# Reading a minibinder against a DUF507 family protein, one step at a time

The target is a DUF507 family protein from a Deltaproteobacteria bacterium.

Target sequence: MKIYRGKIRPISEEIVKTLTAEGDIEVSPEQMEEVILDVEAIIKEYLRLEEELNRQARDLLQIRGMSYTEFGRVRRELAEEKKIEIGDRALHWIAHQIIECFMINNRVSEIFSEDWVLRKKIIKVFDTHLGLEEQIDKEARARIKNIAEGTPEWEIEYQKIFNQLAKKKGLL

Starting binder sequence: MDEEEKVEKLRDRVKKIMEKKLKEAVENGEEIDIEEFMKEVKGYLYQVPEPFREKFANYMLKFLRQLARRLQQ

Structure prediction before any mutation:
Amino acid sequence: MKIYRGKIRPISEEIVKTLTAEGDIEVSPEQMEEVILDVEAIIKEYLRLEEELNRQARDLLQIRGMSYTEFGRVRRELAEEKKIEIGDRALHWIAHQIIECFMINNRVSEIFSEDWVLRKKIIKVFDTHLGLEEQIDKEARARIKNIAEGTPEWEIEYQKIFNQLAKKKGLL
Amino acid sequence: MDEEEKVEKLRDRVKKIMEKKLKEAVENGEEIDIEEFMKEVKGYLYQVPEPFREKFANYMLKFLRQLARRLQQ
């Protein structure tokens, strides 16, 4: 799952403020910042775990002399071993952790809506922000015509175009 | 299985027990007193390691309030 680190705060704010404004949870104005930080911490921890998973997968490929084409398979096997959800289930797992936090946390005084309502709204916030990043990724790739993907030159050009598009769309 | 995972499993078991009791009370037309249900929940706290007891109780209180609201509409 790809979450641009600059989106962590905007996503977290939108989750907490939307759920509060729509009457799903109760958070006092005095506690609002701390609850947003709680959500940020959950997203940051997932990204840290995913980065560690990727590093361990790459290390195994190198140690065992395996082709990089096996990265996806090794990564999935490591995720199962560590009980980390990846791929399509990643957002459901993150949403579950956020709801868990709200249930145990005194800074969220009440929870009015059922878990499935909360999960649906939380995932929708992620989908809105991640869908924009996917659009930018596709557009950036479409603009690179004469450079082979996987080359250092491709990476430089991709990052340049991605950042230009992200800035234009308000992600930066 | 680590200690936090064991607590979550116990919480899920207690949650199901209390959900059944709350649903039966509503079906029987009883007036719902969340404090009475929480007295029973607190009876399980001796099975919960000290660092997790407050979180366990907070979770169950919010769950019972949420469920009672839905059932009584």
């Amino acid at each position: 799952m790809k979450i641009y680190r600059g989106k962590i705060r905007p996503i977290s704010e939108e989750i907490v403020k939307t759920l509060t404004a729509e009457g799903d949870i109760e958070v006092s104005p005095e506690q609002m910042e701390e609850v947003i930080l709680d959500v940020e911490a959950i997203i940051k921890e997932y990204l840290r775990l995913e980065e560690e998973l990727n590093r361990q997968a790459r290390d195994l490929l190198q140690i065992r002399g395996m082709s990089y084409t096996e990265f996806g398979r090794v990564r999935r096997e490591l995720a199962e071993e560590k009980k980390i959800e990846i791929g399509d289930r990643a957002l459901h797992w993150i949403a579950h952790q956020i709801i868990e936090c709200f249930m145990i946390n005194n800074r969220v005084s009440e929870i009015f809506s059922e878990d499935w309502v909360l999960r649906k709204k939380i995932i929708k916030v992620f989908d809105t922000h991640l869908g924009l990043e996917e659009q930018i990724d596709k557009e950036a790739r479409a603009r690179i015509k004469n450079i082979a993907e996987g080359t250092p030159e491709w990476e430089i050009e991709y990052q340049k175009i991605f950042n230009q598009l992200a800035k234009k769309k308000g992600l930066l | 299985m680590d200690e936090e995972e064991k607590v979550e499993k116990l919480r899920d078991r207690v949650k199901k027990i209390m959900e059944k009791k709350l649903k039966e009370a509503v079906e029987n037309g009883e007036e719902i007193d969340i404090e009475e249900f929480m007295k029973e929940v607190k009876g399980y706290l001796y099975q919960v390691p000290e660092p997790f007891r407050e979180k366990f109780a907070n979770y169950m209180l919010k769950f019972l309030r949420q469920l009672a609201r839905r059932l009584q509409q």

Structures and outcomes alike are computed here: each change in binding is a prediction, and none has been measured.

## Step 1: E54D/R65W

What happens when two residues on the binder's helix 3 change together? Glu54 hydrogen-bonds with the target's Asn106, and Arg65 forms a salt bridge with the target's Glu110. E54D shortens an acid, while R65W trades a positive charge for a large aromatic ring.

Prediction: the modelled interface deteriorates greatly, so the starting design remains the baseline. The new side chains have no reliable placement. A likely reason is that tryptophan cannot pair with the charge on Glu110, though E54D may contribute.

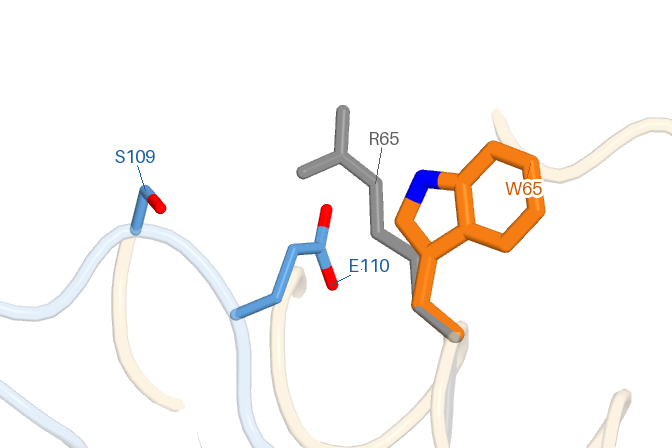
Close-up of R65W laid onto the earlier design's pose, with the old side chain gray, the new one orange and target residues Ser109 and Glu110 blue. Each close-up shows one of several predicted models, with close polar atoms joined by dashes; the description keeps to bonds found in a majority of the models.

## Step 2: N58D/R65V/R70Y

Can helix 3 take three substitutions at once? Asn58 rests against the target's Ile104, and its side chain hydrogen-bonds to that residue's backbone and to Asn106. Arg65 pairs with Glu110, and Arg70 with Glu114.

Prediction: this comes out far behind the baseline, which stands. The model does not settle on a dependable arrangement for the variant. Losing two positive charges that face target acids probably hurts, but the share owed to N58D is unknown.

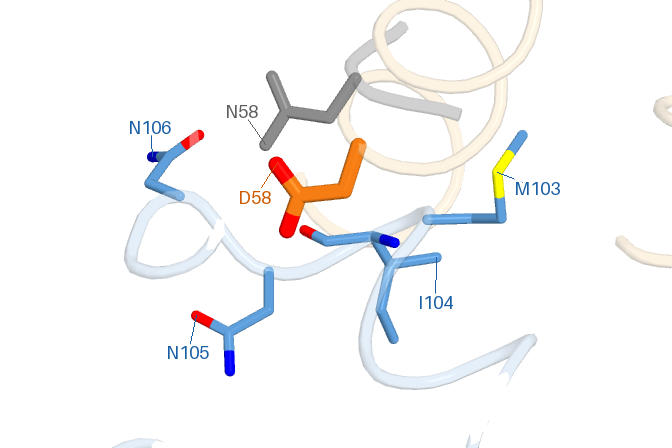
Close-up of N58D laid onto the earlier design's pose, with target residues Met103, Ile104, Asn105 and Asn106.

## Step 3: K23E/A57L

Do residues away from the target matter? Lys23 on helix 1 and Ala57 on helix 3 have no steady contact with it. K23E reverses a charge, and A57L enlarges a small nonpolar side chain.

Prediction: the pair is predicted to improve binding, and both substitutions are carried into the new baseline. Neither Glu23 nor Leu57 gains a steady target contact, so the contacts do not explain the result.

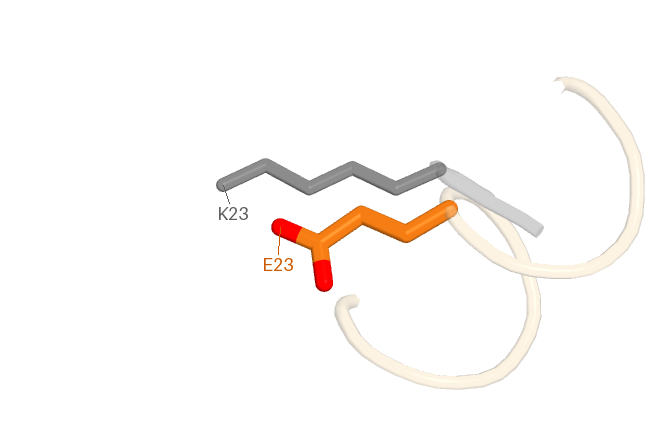
Close-up of K23E, with no target residue close enough to be drawn.

## Step 4: N58V/R69K/R70D

How does the baseline respond to three more changes on helix 3? Asn58 sits against Ile104 and hydrogen-bonds to its backbone. Arg69 forms a salt bridge with Glu110, reaches the backbone of Ile111 and lies against Phe112. Arg70 lies against Glu114.

Prediction: binding is strongly reduced, and the baseline is kept. No new contacts can be read with confidence. One plausible problem is R70D, which sets an acid near the acidic Glu114; the other two substitutions cannot be ruled out.

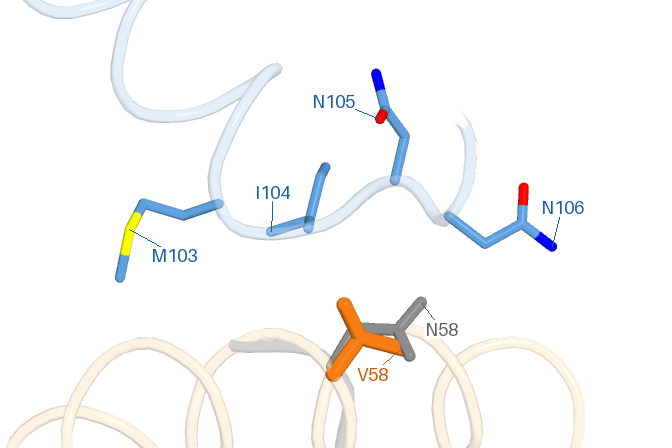
Close-up of N58V laid onto the earlier design's pose, with target residues Met103, Ile104, Asn105 and Asn106.

## Step 5: L22M/K55A/Q66R

What if one distant residue and two interface residues change? Leu22, on helix 1, has no steady target contact. On helix 3, Lys55 lies against Ile104, while Gln66 touches Met103 and Ile111 and hydrogen-bonds to the backbone of Ser113.

Prediction: the variant comes out ahead, and all three substitutions join the baseline. Ala55 still meets Ile104. Arg66 keeps the contacts of Gln66 and adds a salt bridge with the target's Asp115, a likely benefit of its positive charge, although the three effects are not separated.

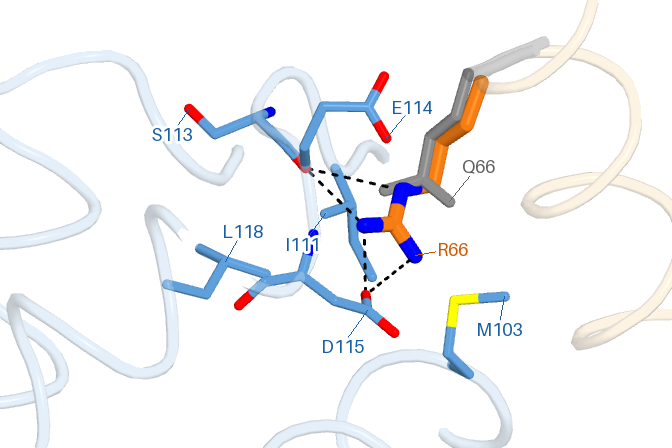
Close-up of Q66R, with target residues including Met103, Ile111, Ser113 and Asp115.

## Step 6: A55M/Y59R

Would a longer side chain at 55 and a charged one at 59 suit helix 3? Ala55 rests on Ile104. Tyr59 covers Met103, and its backbone hydrogen-bonds with that residue's backbone.

Prediction: this is predicted to impair binding badly, leaving the baseline unchanged. The pose is too uncertain to assign new contacts. Arginine's charge probably suits the nonpolar Met103 less well than tyrosine's ring, but A55M is not tested separately.

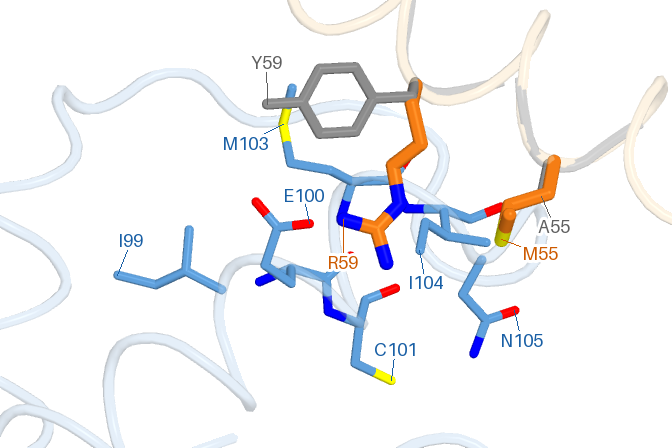
Close-up of Y59R and A55M laid onto the earlier design's pose, with target residues including Glu100, Met103 and Ile104.

## Step 7: E5R/K62Y

How replaceable are Glu5 and Lys62? On helix 1, Glu5 forms a salt bridge with the target's Lys83. On helix 3, Lys62 lies against Met103, and its side chain hydrogen-bonds to the backbone of Phe102, Met103, Asn105 and Val108.

Prediction: the modelled interface deteriorates by a wide margin, and the baseline holds. Contacts for Arg5 and Tyr62 remain unresolved. E5R puts a positive charge near Lys83, which would be expected to repel it; K62Y may add its own cost.

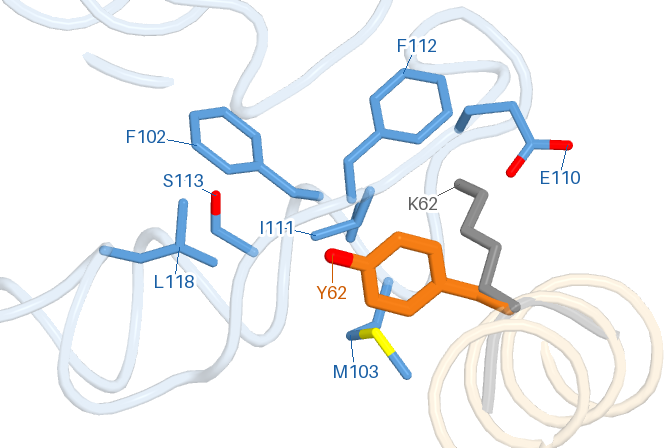
Close-up of K62Y laid onto the earlier design's pose, with target residues including Phe102, Met103, Glu110 and Ile111.

## Step 8: A55L/R69F

Can bulkier nonpolar groups serve at 55 and 69? Ala55 touches Ile104. Arg69 pairs with Glu110, hydrogen-bonds to the backbone of Ile111 and lies along Phe112.

Prediction: the variant falls far behind, so neither substitution is kept. Leu55 still meets Ile104 and Phe69 still meets Phe112, but the polar contacts of Arg69 disappear. Asn58 also loses Ile104, and Glu54 loses Asn106, while Arg70 regains contact with Glu114. Phenylalanine's lack of charge is a likely part of the loss.

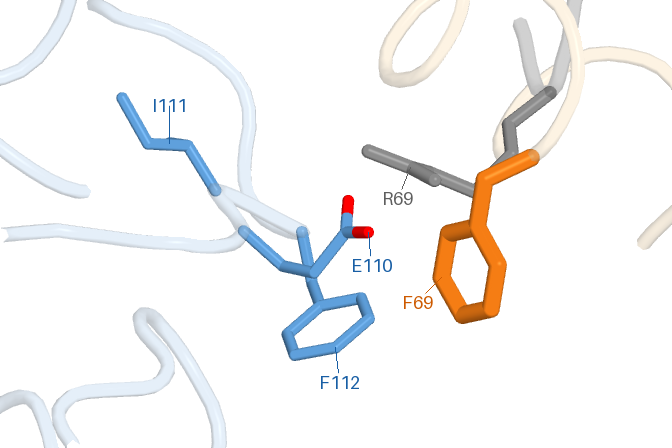
Close-up of R69F, with target residues Glu110, Ile111 and Phe112.

## Step 9: A55L/F63L

What does leucine do at both 55 and 63 on helix 3? Ala55 rests against Ile104, while Phe63 makes only marginal contact with Met103.

Prediction: binding is reduced, though not as drastically as in step 8, and the baseline stays. Leu63 now sits firmly against Met103, but Leu55 hardly reaches Ile104. Asn58 loses its contacts with Ile104, and Glu5 its salt bridge with Lys83. The larger side chain at 55 may disturb the fit, but F63L could share the blame.

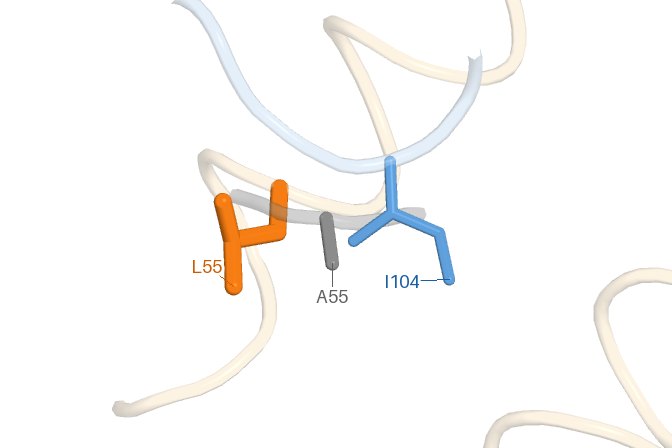
Close-up of A55L, with target residue Ile104.

## Step 10: E54Q/R65Y

Can neutral polar groups replace two charges? Glu54 hydrogen-bonds with Asn106, and Arg65 forms a salt bridge with Glu110.

Prediction: the pair is predicted to impair binding severely, and the baseline is retained. Neither new side chain has a trustworthy position. Tyrosine carries no positive charge to match Glu110, a plausible reason, with the effect of E54Q unresolved.

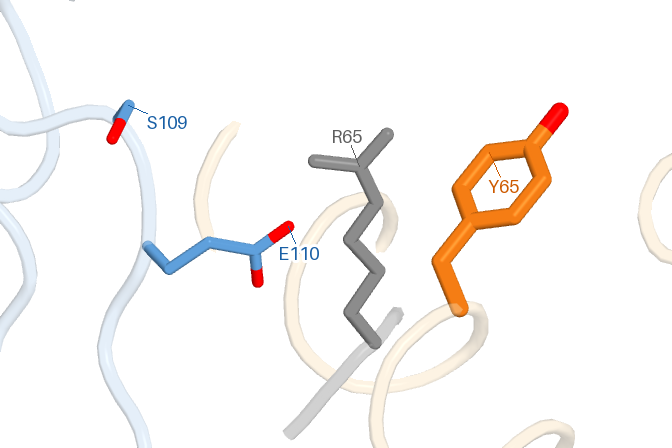
Close-up of R65Y, with target residues Ser109 and Glu110.

## Step 11: D2T/L67D

Does anything change when Asp2, in the leading loop, and Leu67, on helix 3, are replaced? Neither has a steady target contact.

Prediction: binding is improved, and both substitutions enter the baseline. Thr2 and Asp67 still touch nothing steadily. Elsewhere, Glu5 now also lies against Lys83, and Arg66 exchanges Met103 for Phe112, while Glu8 returns to an unfavorable position near the like-charged Glu100. These mixed shifts do not clearly explain the gain.

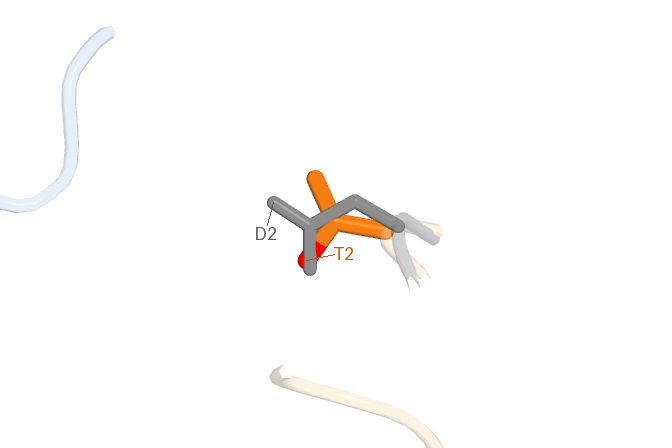
Close-up of D2T, with the old binder laid onto the new pose and no target residue close enough to be drawn.

## Step 12: R11A/R65V

What if two arginines become small nonpolar residues? Arg11, on helix 1, forms a salt bridge with Glu100, and Arg65, on helix 3, forms one with Glu110.

Prediction: the variant comes out far behind, and the baseline is untouched. The model offers no secure view of the new contacts. Neither alanine nor valine can replace a salt bridge, which probably matters, though the pair does not show which loss weighs more.

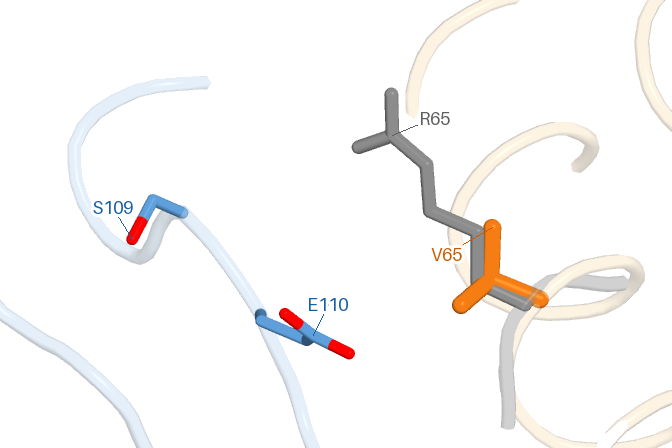
Close-up of R65V, with target residues Ser109 and Glu110.

## Step 13: Y59D/R65N

How does helix 3 fare with smaller polar groups at 59 and 65? Tyr59 covers Met103 and Ile104 and has a backbone hydrogen bond with Met103. Arg65 pairs with Glu110.

Prediction: the modelled interface is much poorer, so the baseline remains. No firm placement emerges for Asp59 or Asn65. The pair removes an aromatic surface from nonpolar neighbors and a positive charge from Glu110; either loss could contribute.

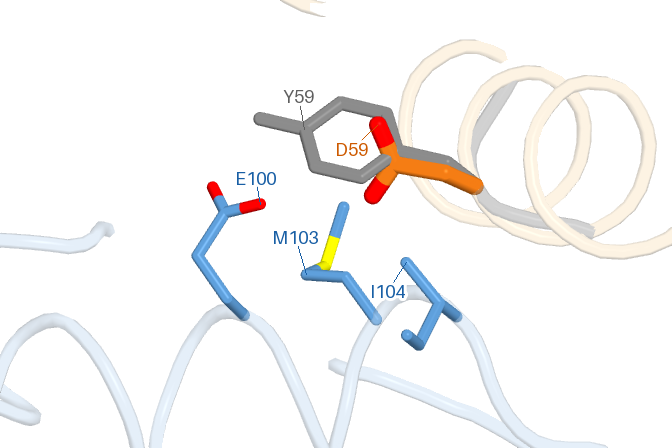
Close-up of Y59D laid onto the earlier design's pose, with target residues Glu100, Met103 and Ile104.

## Step 14: Y59L/R69F

Is a nonpolar residue at 59 enough, when 69 also changes? Tyr59 lies over Met103 and Ile104, with its backbone bonded to Met103. Arg69 pairs with Glu110, bonds to the backbone of Ile111 and rests on Phe112.

Prediction: binding is greatly reduced, and neither substitution is adopted. The new contacts cannot be assigned. Phenylalanine cannot supply the charge of Arg69, a likely cost, while the effect of losing tyrosine's ring stays unseparated.

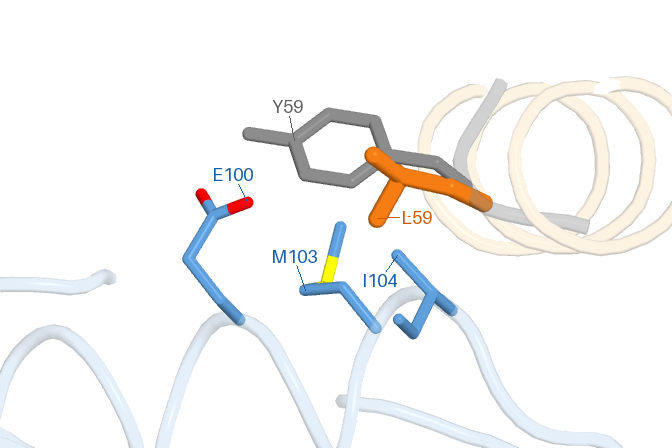
Close-up of Y59L laid onto the earlier design's pose, with target residues Glu100, Met103 and Ile104.

## Step 15: R11Y/R66M

Can two more arginines be exchanged for uncharged residues? Arg11 pairs with Glu100. Arg66 touches Ile111 and Phe112, hydrogen-bonds to the backbone of Ser113 and forms a salt bridge with Asp115.

Prediction: this is predicted to impair binding heavily, and the baseline continues. Tyr11 and Met66 lack a dependable modelled position. Both substitutions remove positive charge opposite target acids, which probably counts against the pair.

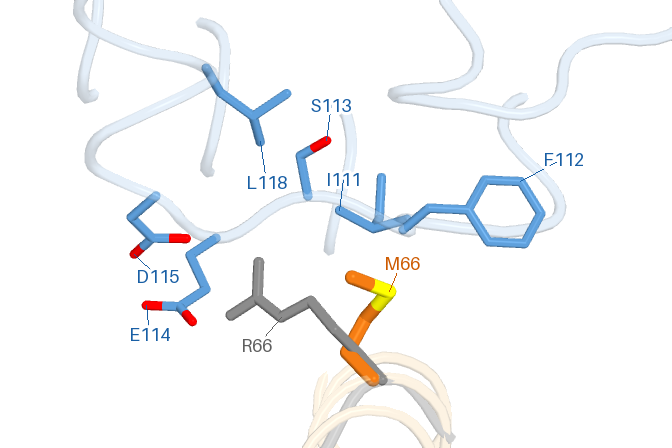
Close-up of R66M laid onto the earlier design's pose, with target residues including Ile111, Phe112, Ser113 and Asp115.

## Step 16: E5W/K62I

What if Glu5 and Lys62 both become nonpolar? Glu5 lies against Lys83 and forms a salt bridge with it. Lys62 touches Met103 and Ile111, and its side chain hydrogen-bonds to the backbone of Phe102, Met103, Asn105 and Val108.

Prediction: the variant trails by a large margin, leaving the baseline in place. Its contacts cannot be read reliably. Isoleucine's side chain cannot hydrogen-bond, so it probably leaves those backbone groups unsatisfied; E5W may also hurt.

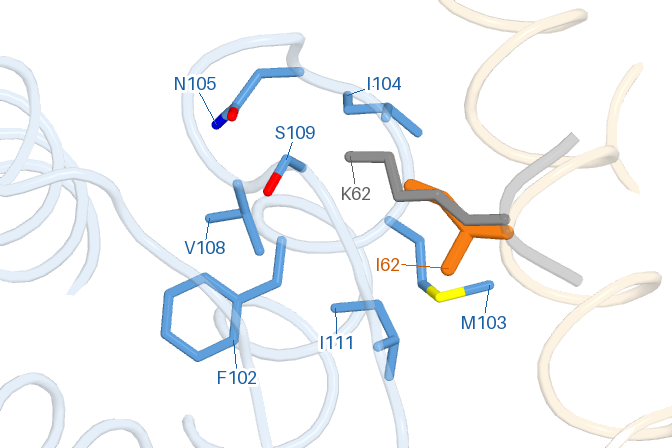
Close-up of K62I laid onto the earlier design's pose, with target residues including Phe102, Met103, Asn105 and Val108.

## Step 17: E8L/F37R

What follows from replacing an acid on helix 1 and an aromatic residue on helix 2? Glu8 sits near the target's Glu100, which has the same charge. Phe37 has no steady target contact.

Prediction: the modelled interface improves, and both substitutions are carried forward. Leu8 only grazes Glu100, and Arg37 touches nothing steadily. Arg70 gains a salt bridge with Glu114, while Lys62 loses its hydrogen bond to the backbone of Met103. Relief of repulsion at Glu100 is a plausible reason, but F37R is not isolated.

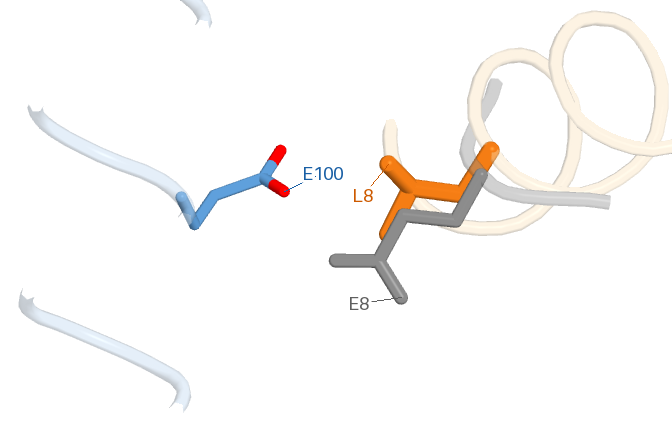
Close-up of E8L, with target residue Glu100.

## Step 18: R11Q/R66V

Can a neutral polar residue replace Arg11 while valine replaces Arg66? Arg11 pairs with Glu100. Arg66 touches Ile111, Phe112 and Glu114, bonds to the backbone of Ser113 and pairs with Asp115.

Prediction: the pair comes out far behind, and the baseline stands. Gln11 scarcely meets Glu100, and Val66 keeps only Ile111 and Glu114. Asn58, Lys62 and Arg70 gain contacts elsewhere, evidently without making up the deficit. The loss of both arginine charges is the likely reason.

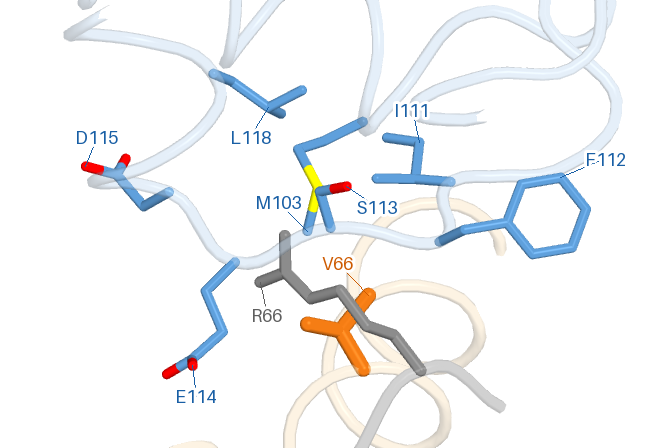
Close-up of R66V, with target residues including Ile111, Phe112, Ser113 and Asp115.

## The final design

The best design is the baseline from step 17. It carries K23E/A57L, L22M/K55A/Q66R, D2T/L67D and E8L/F37R, and its predicted binding is far better than that of the starting design.

Final binder sequence: MTEEEKVLKLRDRVKKIMEKKMEEAVENGEEIDIEERMKEVKGYLYQVPEPFREAFLNYMLKFLRRDARRLQQ

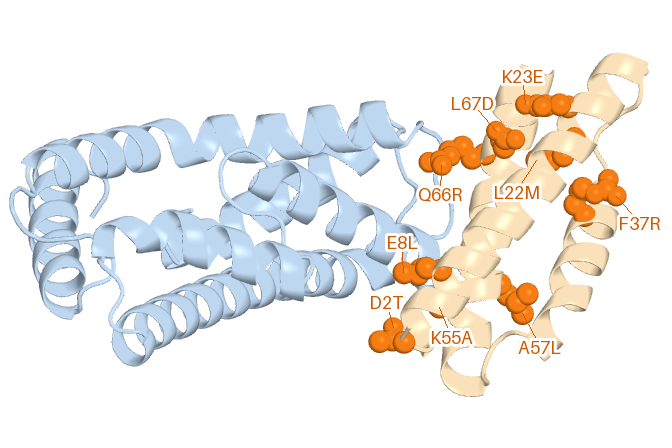
The whole final complex, with the target pale blue, the binder pale orange and the side chains that differ from the start shown as orange spheres.

## What this target wants from a binder

The predictions favor positive charge facing the target's acids. Arg11 meets Glu100, Arg65 and Arg69 meet Glu110, Arg66 meets Asp115, and Arg70 meets Glu114. Every variant that replaces one of these arginines falls far behind, but always alongside other substitutions, so their individual weights remain unknown. Charge alone may not suffice at 69, since the variant containing R69K also fails.

Between these charges, the middle of helix 3 meets Met103 and Ile104. The predictions favor keeping Tyr59 there, with Asn58 and Lys62 reaching the target's backbone through their side chains. Substitutions at all three appear only in variants that do much worse. Position 55 seems to suit a small residue: alanine arrives in an improved design, while variants with leucine or methionine there lose ground, again in combination.

On helix 1, an acid at 5 suits Lys83, whereas an acid at 8 sits poorly beside Glu100, and leucine there belongs to an improved variant. The broad advice is to match charge with opposite charge, avoid uncharged replacements for the interface arginines, and be wary of added bulk at 55. Some predicted gains come with substitutions that touch nothing on the target, and the contacts leave those unexplained.